Scientist: The target is a thioredoxin from Sinobacterium caligoides, and the binder is a nanobody, with each chain numbered sequentially.

Target: MQESLPAYQKDLAVILEHIDRRDSFVLNIVADWCTDCTERQAPLMAGFVERLNDESILTVQLLAQHEKNEYLSPEHCSFVAKLGGHGFPRTVAFINGIADSESYVEVVEEHTMKKLADKFIQKLRAN

Starting nanobody: DVQLQASGGGSVQAGGSLRLSCVASQNISIFAILGWYRQVPGSQRERVALIFLSLKKYAGSVEGRFTISRDNAKNSIYLQMNNLKPEDSAVYYCRALDKKLYWGQGTQVTVSS

Predicted complex (target, then binder):
């Protein structure tokens, strides 16, 4: 059986809707060619998402590229550039539709993922 | 800070057309999510349309009748409203969302039967 896409992976249009509605949420940005994304972070993502969802924090993932240096669309390219550009995996909080000034690149180990989830819980609960 | 100036409202008969314009005081980033919202007194503002580069989305009630567009050279956002109905009567606001949220002042649209 072929693996399906994770339930937390969403199209850009869905993510733009959350932003436009002024939602607060966590966004994880990945690329298919990125081994830090696919081999290191991916096995940890379900636990990370579950931890955040248990705190009622919406957590979604955007696939930016299938291949290196080739965004899925010009809109993907512009959106990722807005959030800090090339650097995968990237994780960033949105607070009332505004991206937080800090984003976290290459957080790919279990202990740092747990610390990152705790940081987002603290940050988004206060909002 | 960016200031948004909306215009083009007015009174029309049902079935008519209006074109709203929103001019920004400074260049609008290509990364901004731009939109038009409307509000009837006593209700919450509702989104009518948004645009991000070439990606456009519309409220179901206006799909097929309204068109959002942008002209980066003129720092402007437009809403072409065709086949207007009395339920389209509202104050219309433009909005830009980038690193900050910017609202224009409203322009009144009144559609009489």
């Amino acid at each position: 059986m072929q693996e399906s896409l994770p339930a937390y992976q969403k199209d850009l249009a869905v993510i733009l809707e959350h932003i436009d509605r002024r939602d607060s949420f966590v966004l994880n940005i990945v690329a298919d060619w990125c081994t830090d994304c696919t081999e290191r972070q991916a096995p940890l993502m379900a636990g990370f998402v579950e931890r955040l969802n248990d705190e009622s924090i919406l957590t979604v993932q955007l696939l930016a590229q299938h291949e290196k240096n080739e965004y899925l669309s010009p809109e993907h390219c512009s959106f990722v550039a807005k959030l800090g550009g090339h650097g995968f995996p990237r994780t960033v909080a949105f607070i009332n539709g505004i991206a937080d000034s800090e984003s976290y690149v290459e957080v790919v180990e279990e202990h740092t993922m747990k610390k990152l989830a705790d940081k987002f819980i603290q940050k988004l609960r206060a909002n | 800070d960016v200031q948004l100036q909306a215009s083009g409202g007015g009174s029309v008969q049902a079935g008519g057309s209006l074109r709203l314009s929103c001019v920004a005081s400074q260049n609008i980033s290509i990364f901004a999510i731009l939109g038009w919202y409307r509000q009837v007194p006593g209700s919450q503002r509702e989104r009518v349309a948004l645009i991000f580069l070439s990606l456009k989305k519309y409220a179901g009630s206006v799909e097929g009748r309204f068109t959002i567009s942008r002209d980066n050279a003129k720092n402007s956002i437009y809403l072409q409203m065709n086949n207007l109905k009395p339920e389209d009567s509202a104050v219309y606001y433009c909005r830009a969302l980038d690193k900050k949220l910017y609202w224009g002042q409203g322009t009144q649209v009144t559609v009489s039967s």

What is the site like?

Colleague: One helical stretch of the target presents greasy L16 and I19 beside acidic E17 and D20. Another carries E75, S78, F79 and K82, and loops add R22 and I98. All the structures and binding outcomes here come from a prediction model, not from measurement.

Scientist: The first trial is I33P/R95N/L101N. The binder's I33 rests on target L16 and I19, R95 forms a salt bridge and backbone hydrogen bond with target D20, and L101 lies against target R22. Is the variant predicted to bind more strongly?

Colleague: No, more weakly, and its placement becomes uncertain. Losing both a charge pair and nonpolar surface probably hurts. The start remains the incumbent, our best design so far.

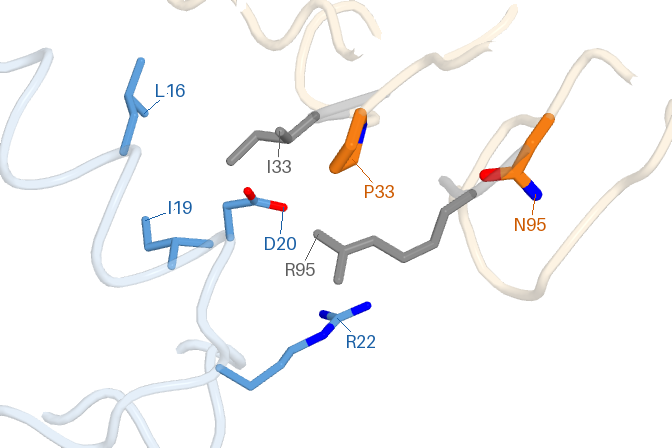
I33P and R95N near target L16, I19 and D20, with old side chains gray, new ones orange and target residues blue. The close-ups each come from a single predicted structure, whose polar contacts are dashed; a bond that most other predictions lack is treated as absent in the text.

Scientist: F31L/R95S/L97Y also changes the binder's R95. Its F31 touches target S78, A81 and K82, and its L97 touches target I19 and I98. What happens to binding?

Colleague: It likely drops sharply, with no reliable docking. Serine cannot replace arginine's charge, though any of the three mutations could be responsible.

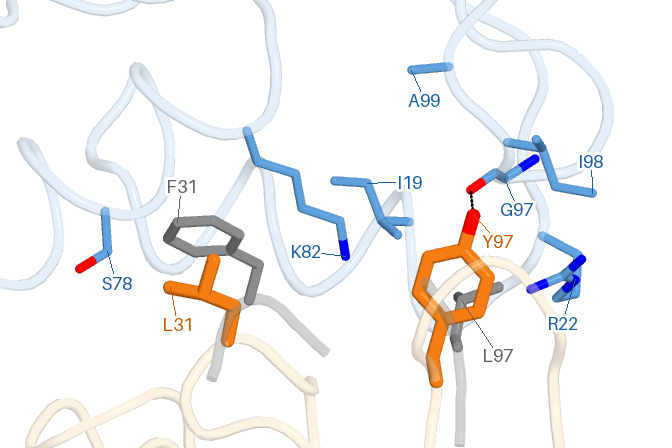
L97Y and F31L near target I19, S78, K82 and I98.

Scientist: If you tried L97I alone, at that contact with target I19 and I98, what would you anticipate?

Colleague: Essentially no change in predicted binding. Isoleucine keeps I19 but loses I98, so a similarly sized aliphatic side chain seems adequate. The incumbent keeps leucine.

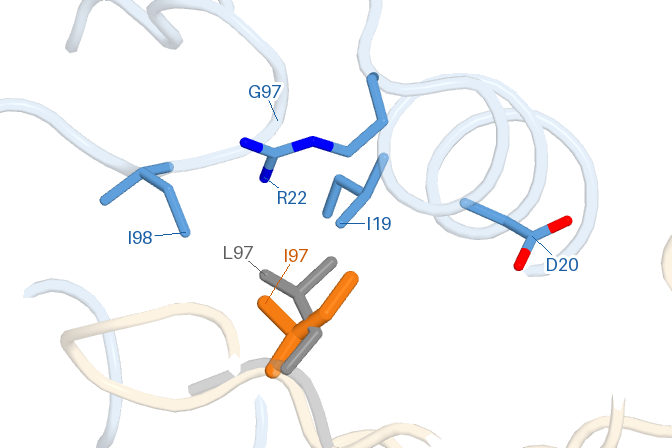
L97I near target I19 and I98.

Scientist: In CDR2, F52 nestles among target L16, E75, S78 and F79, and L55 meets L16 and E75. In CDR3, K99 grazes target I98. In which direction does F52S/L55T/K99I push binding?

Colleague: Steeply downward in the prediction, leaving no trustworthy arrangement. Shrinking both CDR2 residues plausibly strips the cover from target L16.

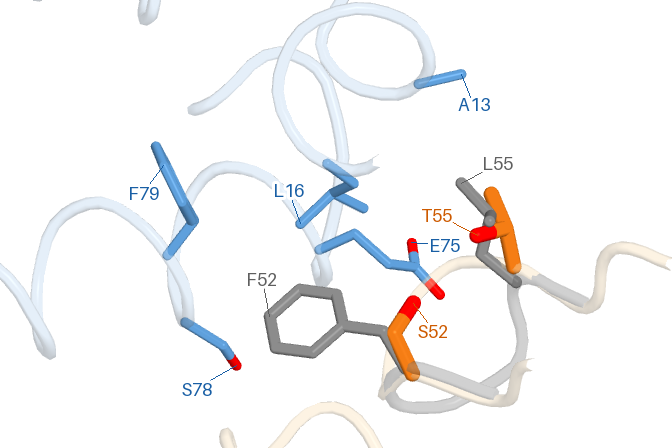
F52S and L55T, overlaid on the earlier pose, near target L16, E75 and F79.

Scientist: L55P/K57H/K100L changes that same binder leucine, along with K57, salt-bridged to target E17, and K100, which brushes target I98. Is this a stronger binder?

Colleague: No, it is predicted to be much weaker, and its position is unresolved. Proline may distort CDR2, but its effect isn't isolated.

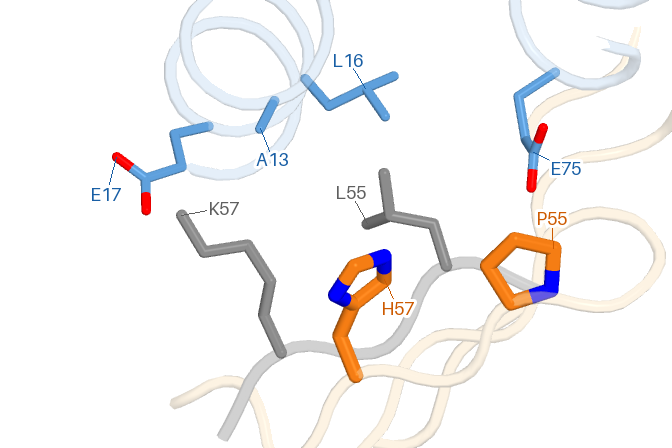
L55P and K57H near target L16, E17 and E75.

Scientist: The binder's L50 leans on target D20, and its F52 sits against target L16 and F79. What happens with L50G/F52L?

Colleague: Binding likely falls a long way, and no convincing complex emerges. Removing one side chain and shrinking another could leave the interface hollow.

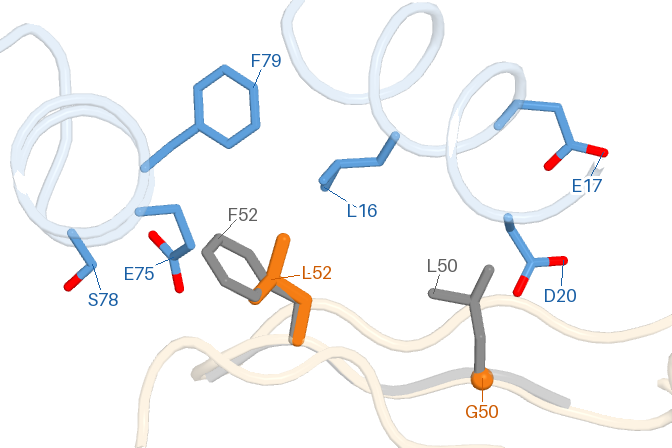
F52L and L50G, overlaid on the earlier pose, near target L16, D20 and F79.

Scientist: Suppose you tried L97F by itself, where leucine meets target I19 and I98. What would you expect?

Colleague: A large predicted decline, with no dependable binding mode. Since isoleucine is tolerated, greasiness alone seems insufficient: the rigid ring is probably too bulky for this spot.

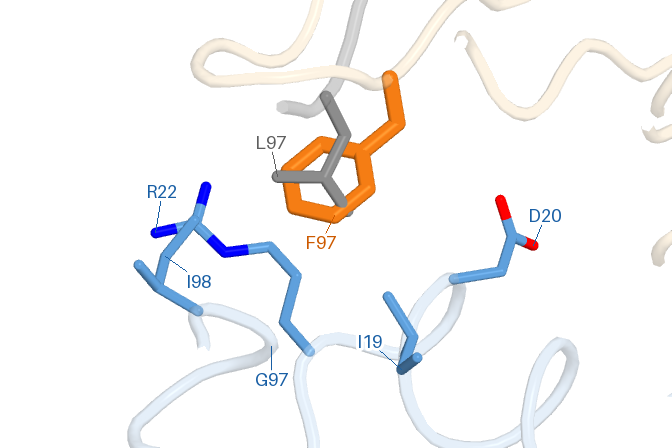
L97F near target I19, R22 and I98.

Scientist: L50V/L97Y alters the binder's contacts with target D20 and with I19 and I98, respectively. Which way does binding go?

Colleague: Far downward, the model says, and it cannot settle the nanobody. That fits an aromatic ring crowding binder position 97, although valine may contribute.

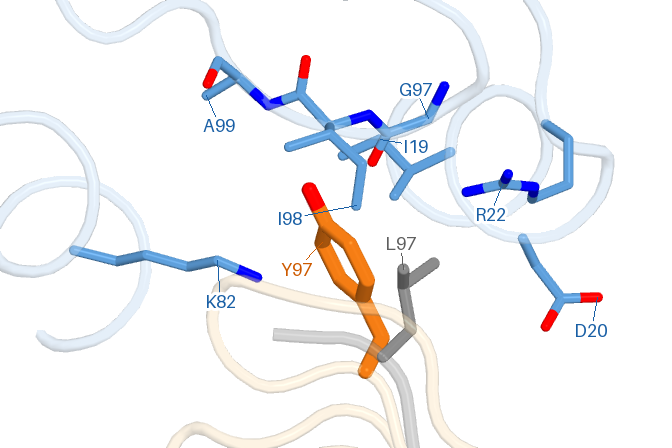
L97Y, overlaid on the earlier pose, near target I19 and I98.

Scientist: Does I33V/L50Y/K100R make a stronger binder? The original residues touch target L16 and I19, D20, and the fringe of I98, in that order.

Colleague: No, a far weaker one by prediction, with uncertain docking. Valine may give up packing and tyrosine may fit poorly, but the contacts don't establish a cause.

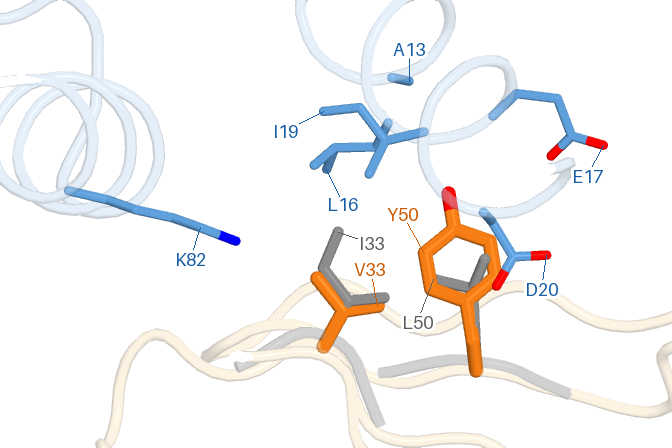
I33V and L50Y, overlaid on the earlier pose, near target L16, I19 and D20.

Scientist: The binder's S54 hydrogen-bonds to target E75, while its F52 and L97 cover target L16 and I19. What becomes of binding with F52L/S54A/L97S?

Colleague: It likely drops heavily, without a credible placement. Alanine lacks serine's hydroxyl and the other mutations remove nonpolar bulk, so several losses may add up.

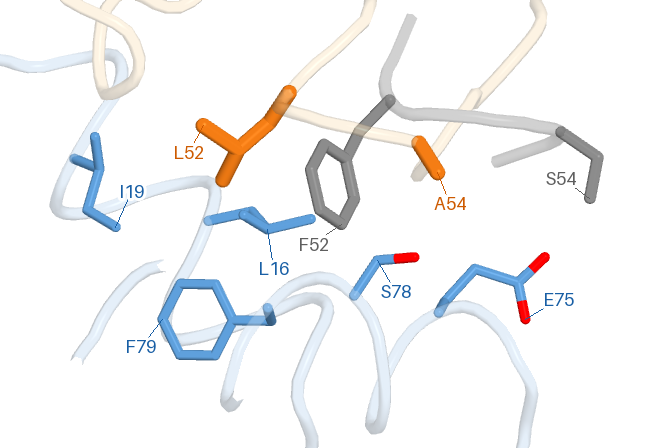
F52L and S54A near target L16, E75 and F79.

Scientist: What would you anticipate from K57L, at the binder lysine that pairs with target E17?

Colleague: A large predicted improvement, making this the incumbent. Leucine packs against target A13 and E17. An exposed salt bridge often earns little because water competes for both charges, so nonpolar packing may be worth more here.

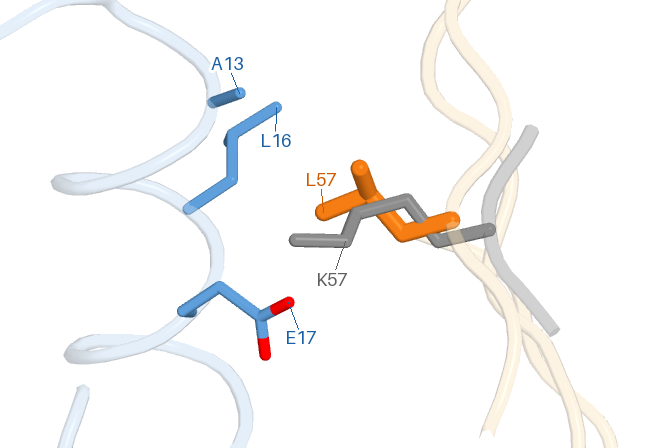
K57L near target A13, L16 and E17.

Scientist: Now with K57L in place, where does F52S/L53A push binding? The binder's F52 contacts target L16, E75, S78 and F79, and its L53 contacts P74, E75 and S78.

Colleague: Strongly downward, as modelled, with no clear pose. Two small side chains probably cannot cover the helix around target E75.

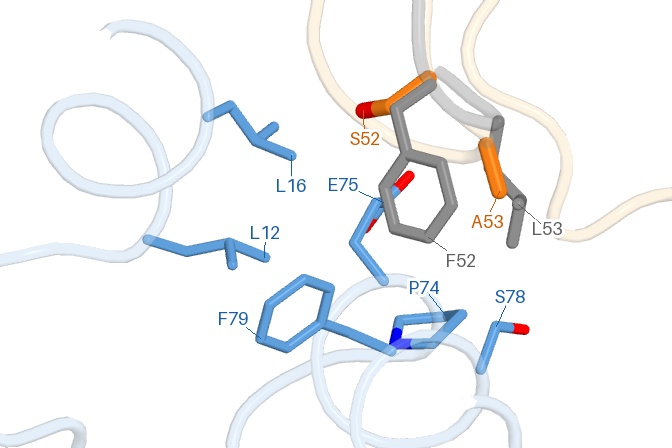
F52S and L53A, overlaid on the earlier pose, near target P74, E75 and F79.

Scientist: I33R/F52N/L55W replaces binder residues that all touch target L16. Is the variant stronger?

Colleague: No, it is expected to be much weaker, and its orientation is undetermined. Charged and polar groups may suit that greasy patch badly, and tryptophan could crowd it.

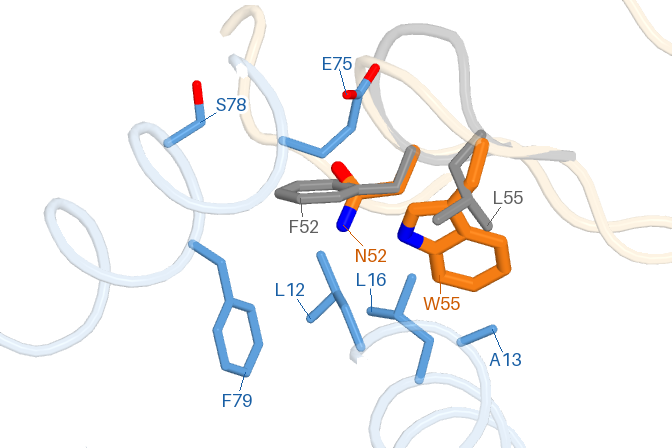
L55W and F52N, overlaid on the earlier pose, near target L16, E75 and F79.

Scientist: What happens with L53M/K99N? The binder's L53 lies on target P74, E75 and S78, and its K99 skims target I98.

Colleague: Binding likely goes up, and this becomes the incumbent. Methionine keeps the same partners, asparagine lightly touches target K82 and I98, and binder F31 loses its backbone hydrogen bond to K82. A flexible methionine may fit better, or removing a positive charge near K82 may help, but the contacts don't clearly explain the gain.

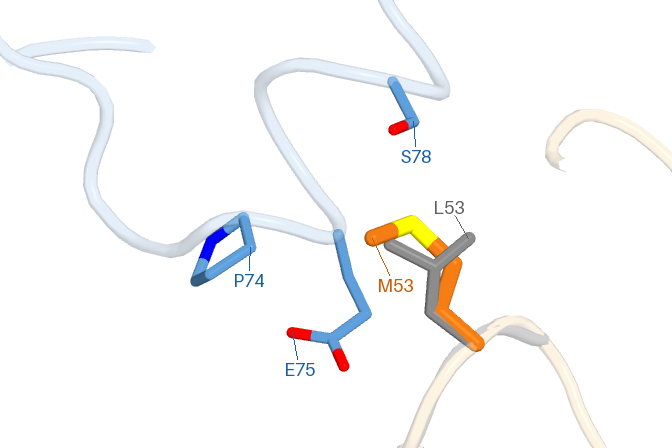
L53M near target P74, E75 and S78.

Scientist: In this incumbent, F31 rests on target S78 and K82, L50 on D20, and F52 on L16, E75 and F79. What would you expect from F31N/L50R/F52Y?

Colleague: A predicted improvement, and all three carry forward. Their packing partners remain, while N31 hydrogen-bonds to the side chain and backbone of target S78, R50 forms a salt bridge with target E17, and Y52 hydrogen-bonds to the backbone of target F79.

Elsewhere, binder I33 gains target D20 and binder S54 gains a hydrogen bond to E75. Against that, binder L55 and L57 lose target L16 and A13, and binder R95 nears the like-charged target R22. Adding polar bonds while retaining most packing probably pays, though no single mutation can take the credit.

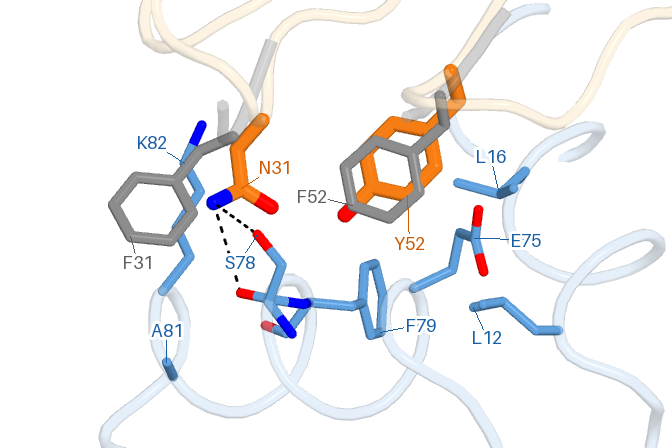
F52Y and F31N near target L16, S78, F79 and K82.

Scientist: The binder's L55 now touches target E75, and its L101 touches target R22. In which direction does L55G/L101I move binding?

Colleague: Sharply downward in the model, which no longer places the nanobody reliably. Glycine may loosen CDR2, or isoleucine's branching may disturb CDR3.

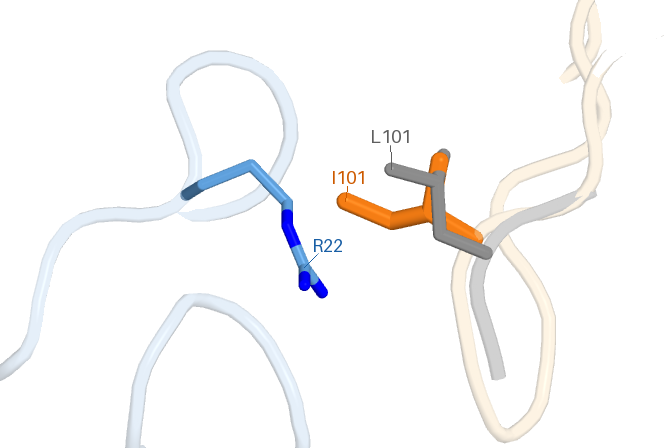
L101I, overlaid on the earlier pose, near target R22.

Scientist: Is R95N alone a stronger binder? That arginine bonds to the side chain and backbone of target D20, and sits close to positive target R22.

Colleague: No, it is predicted to be far weaker. Asparagine makes no lasting contact with the target. The grip on D20 apparently outweighs any repulsion from R22, consistent with the earlier declines involving this position.

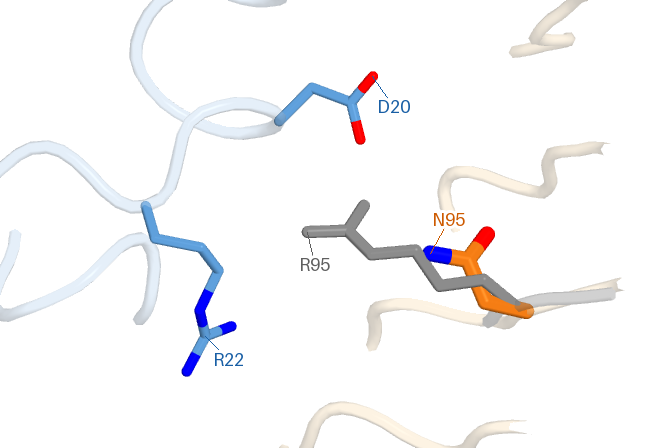
R95N near target D20 and R22.

Scientist: What happens with L55K/L97F/N99G? The binder's L55 meets target E75, L97 now meets I19 and R22, and N99 grazes K82 and I98.

Colleague: Binding likely falls a great deal, and the docking is doubtful. Lysine could in principle pair with target E75, but L97F is already damaging alone in the starting design and may be enough here.

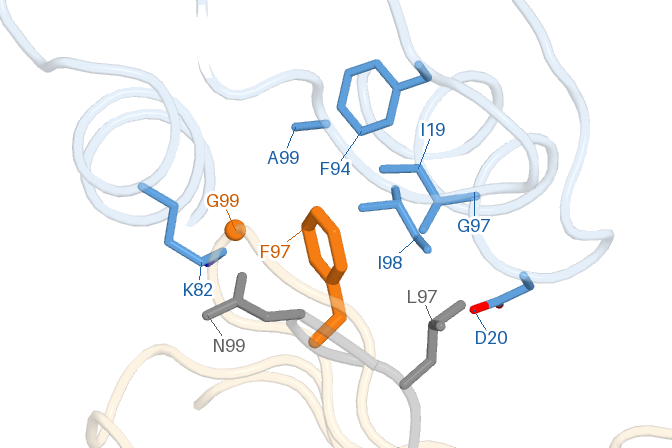
L97F and N99G near target I19, K82 and I98.

Scientist: Which design is best overall?

Colleague: The one carrying F31N/L50R/F52Y/L53M/K57L/K99N. It has a confidently modelled interface and is predicted to bind far better than the start.

Its sequence: DVQLQASGGGSVQAGGSLRLSCVASQNISINAILGWYRQVPGSQRERVARIYMSLKLYAGSVEGRFTISRDNAKNSIYLQMNNLKPEDSAVYYCRALDNKLYWGQGTQVTVSS

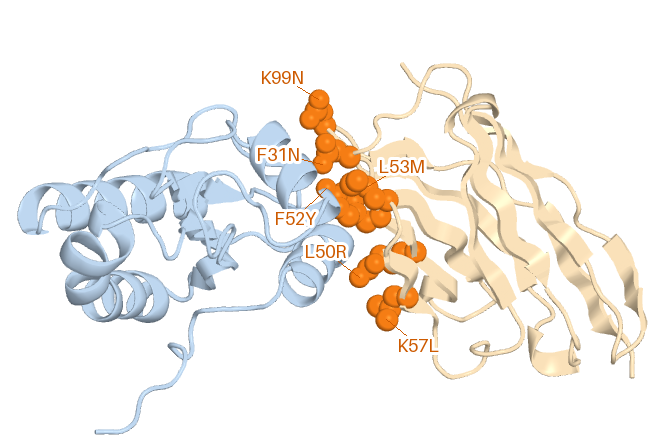
The whole final complex, with the target pale blue, the binder pale orange and side chains that differ from the start as orange spheres.

Scientist: So what does this target want from a binder?

Colleague: The predictions favor nonpolar cover over target L16 and I19, surrounded by well-placed polar bonds. Single mutations give the clearest guidance for the binder: arginine at 95 to hold target D20, leucine over lysine at 57, and leucine or isoleucine at 97.

Evidence from combined mutations supports binder I33 on the greasy patch, an aromatic residue at 52, preferably tyrosine, and substantial nonpolar side chains at 53 and 55. It also favors binder N31 facing target S78, R50 facing E17 and S54 facing E75. The binder's R47 and D98 supply further salt bridges, to the target's E17/D20 pair and K82, though neither is tested.

The predictions argue against an aromatic ring at binder position 97 and against giving up R95. Less directly, they discourage shrinking the residue at 52 or putting proline or glycine at these contact positions.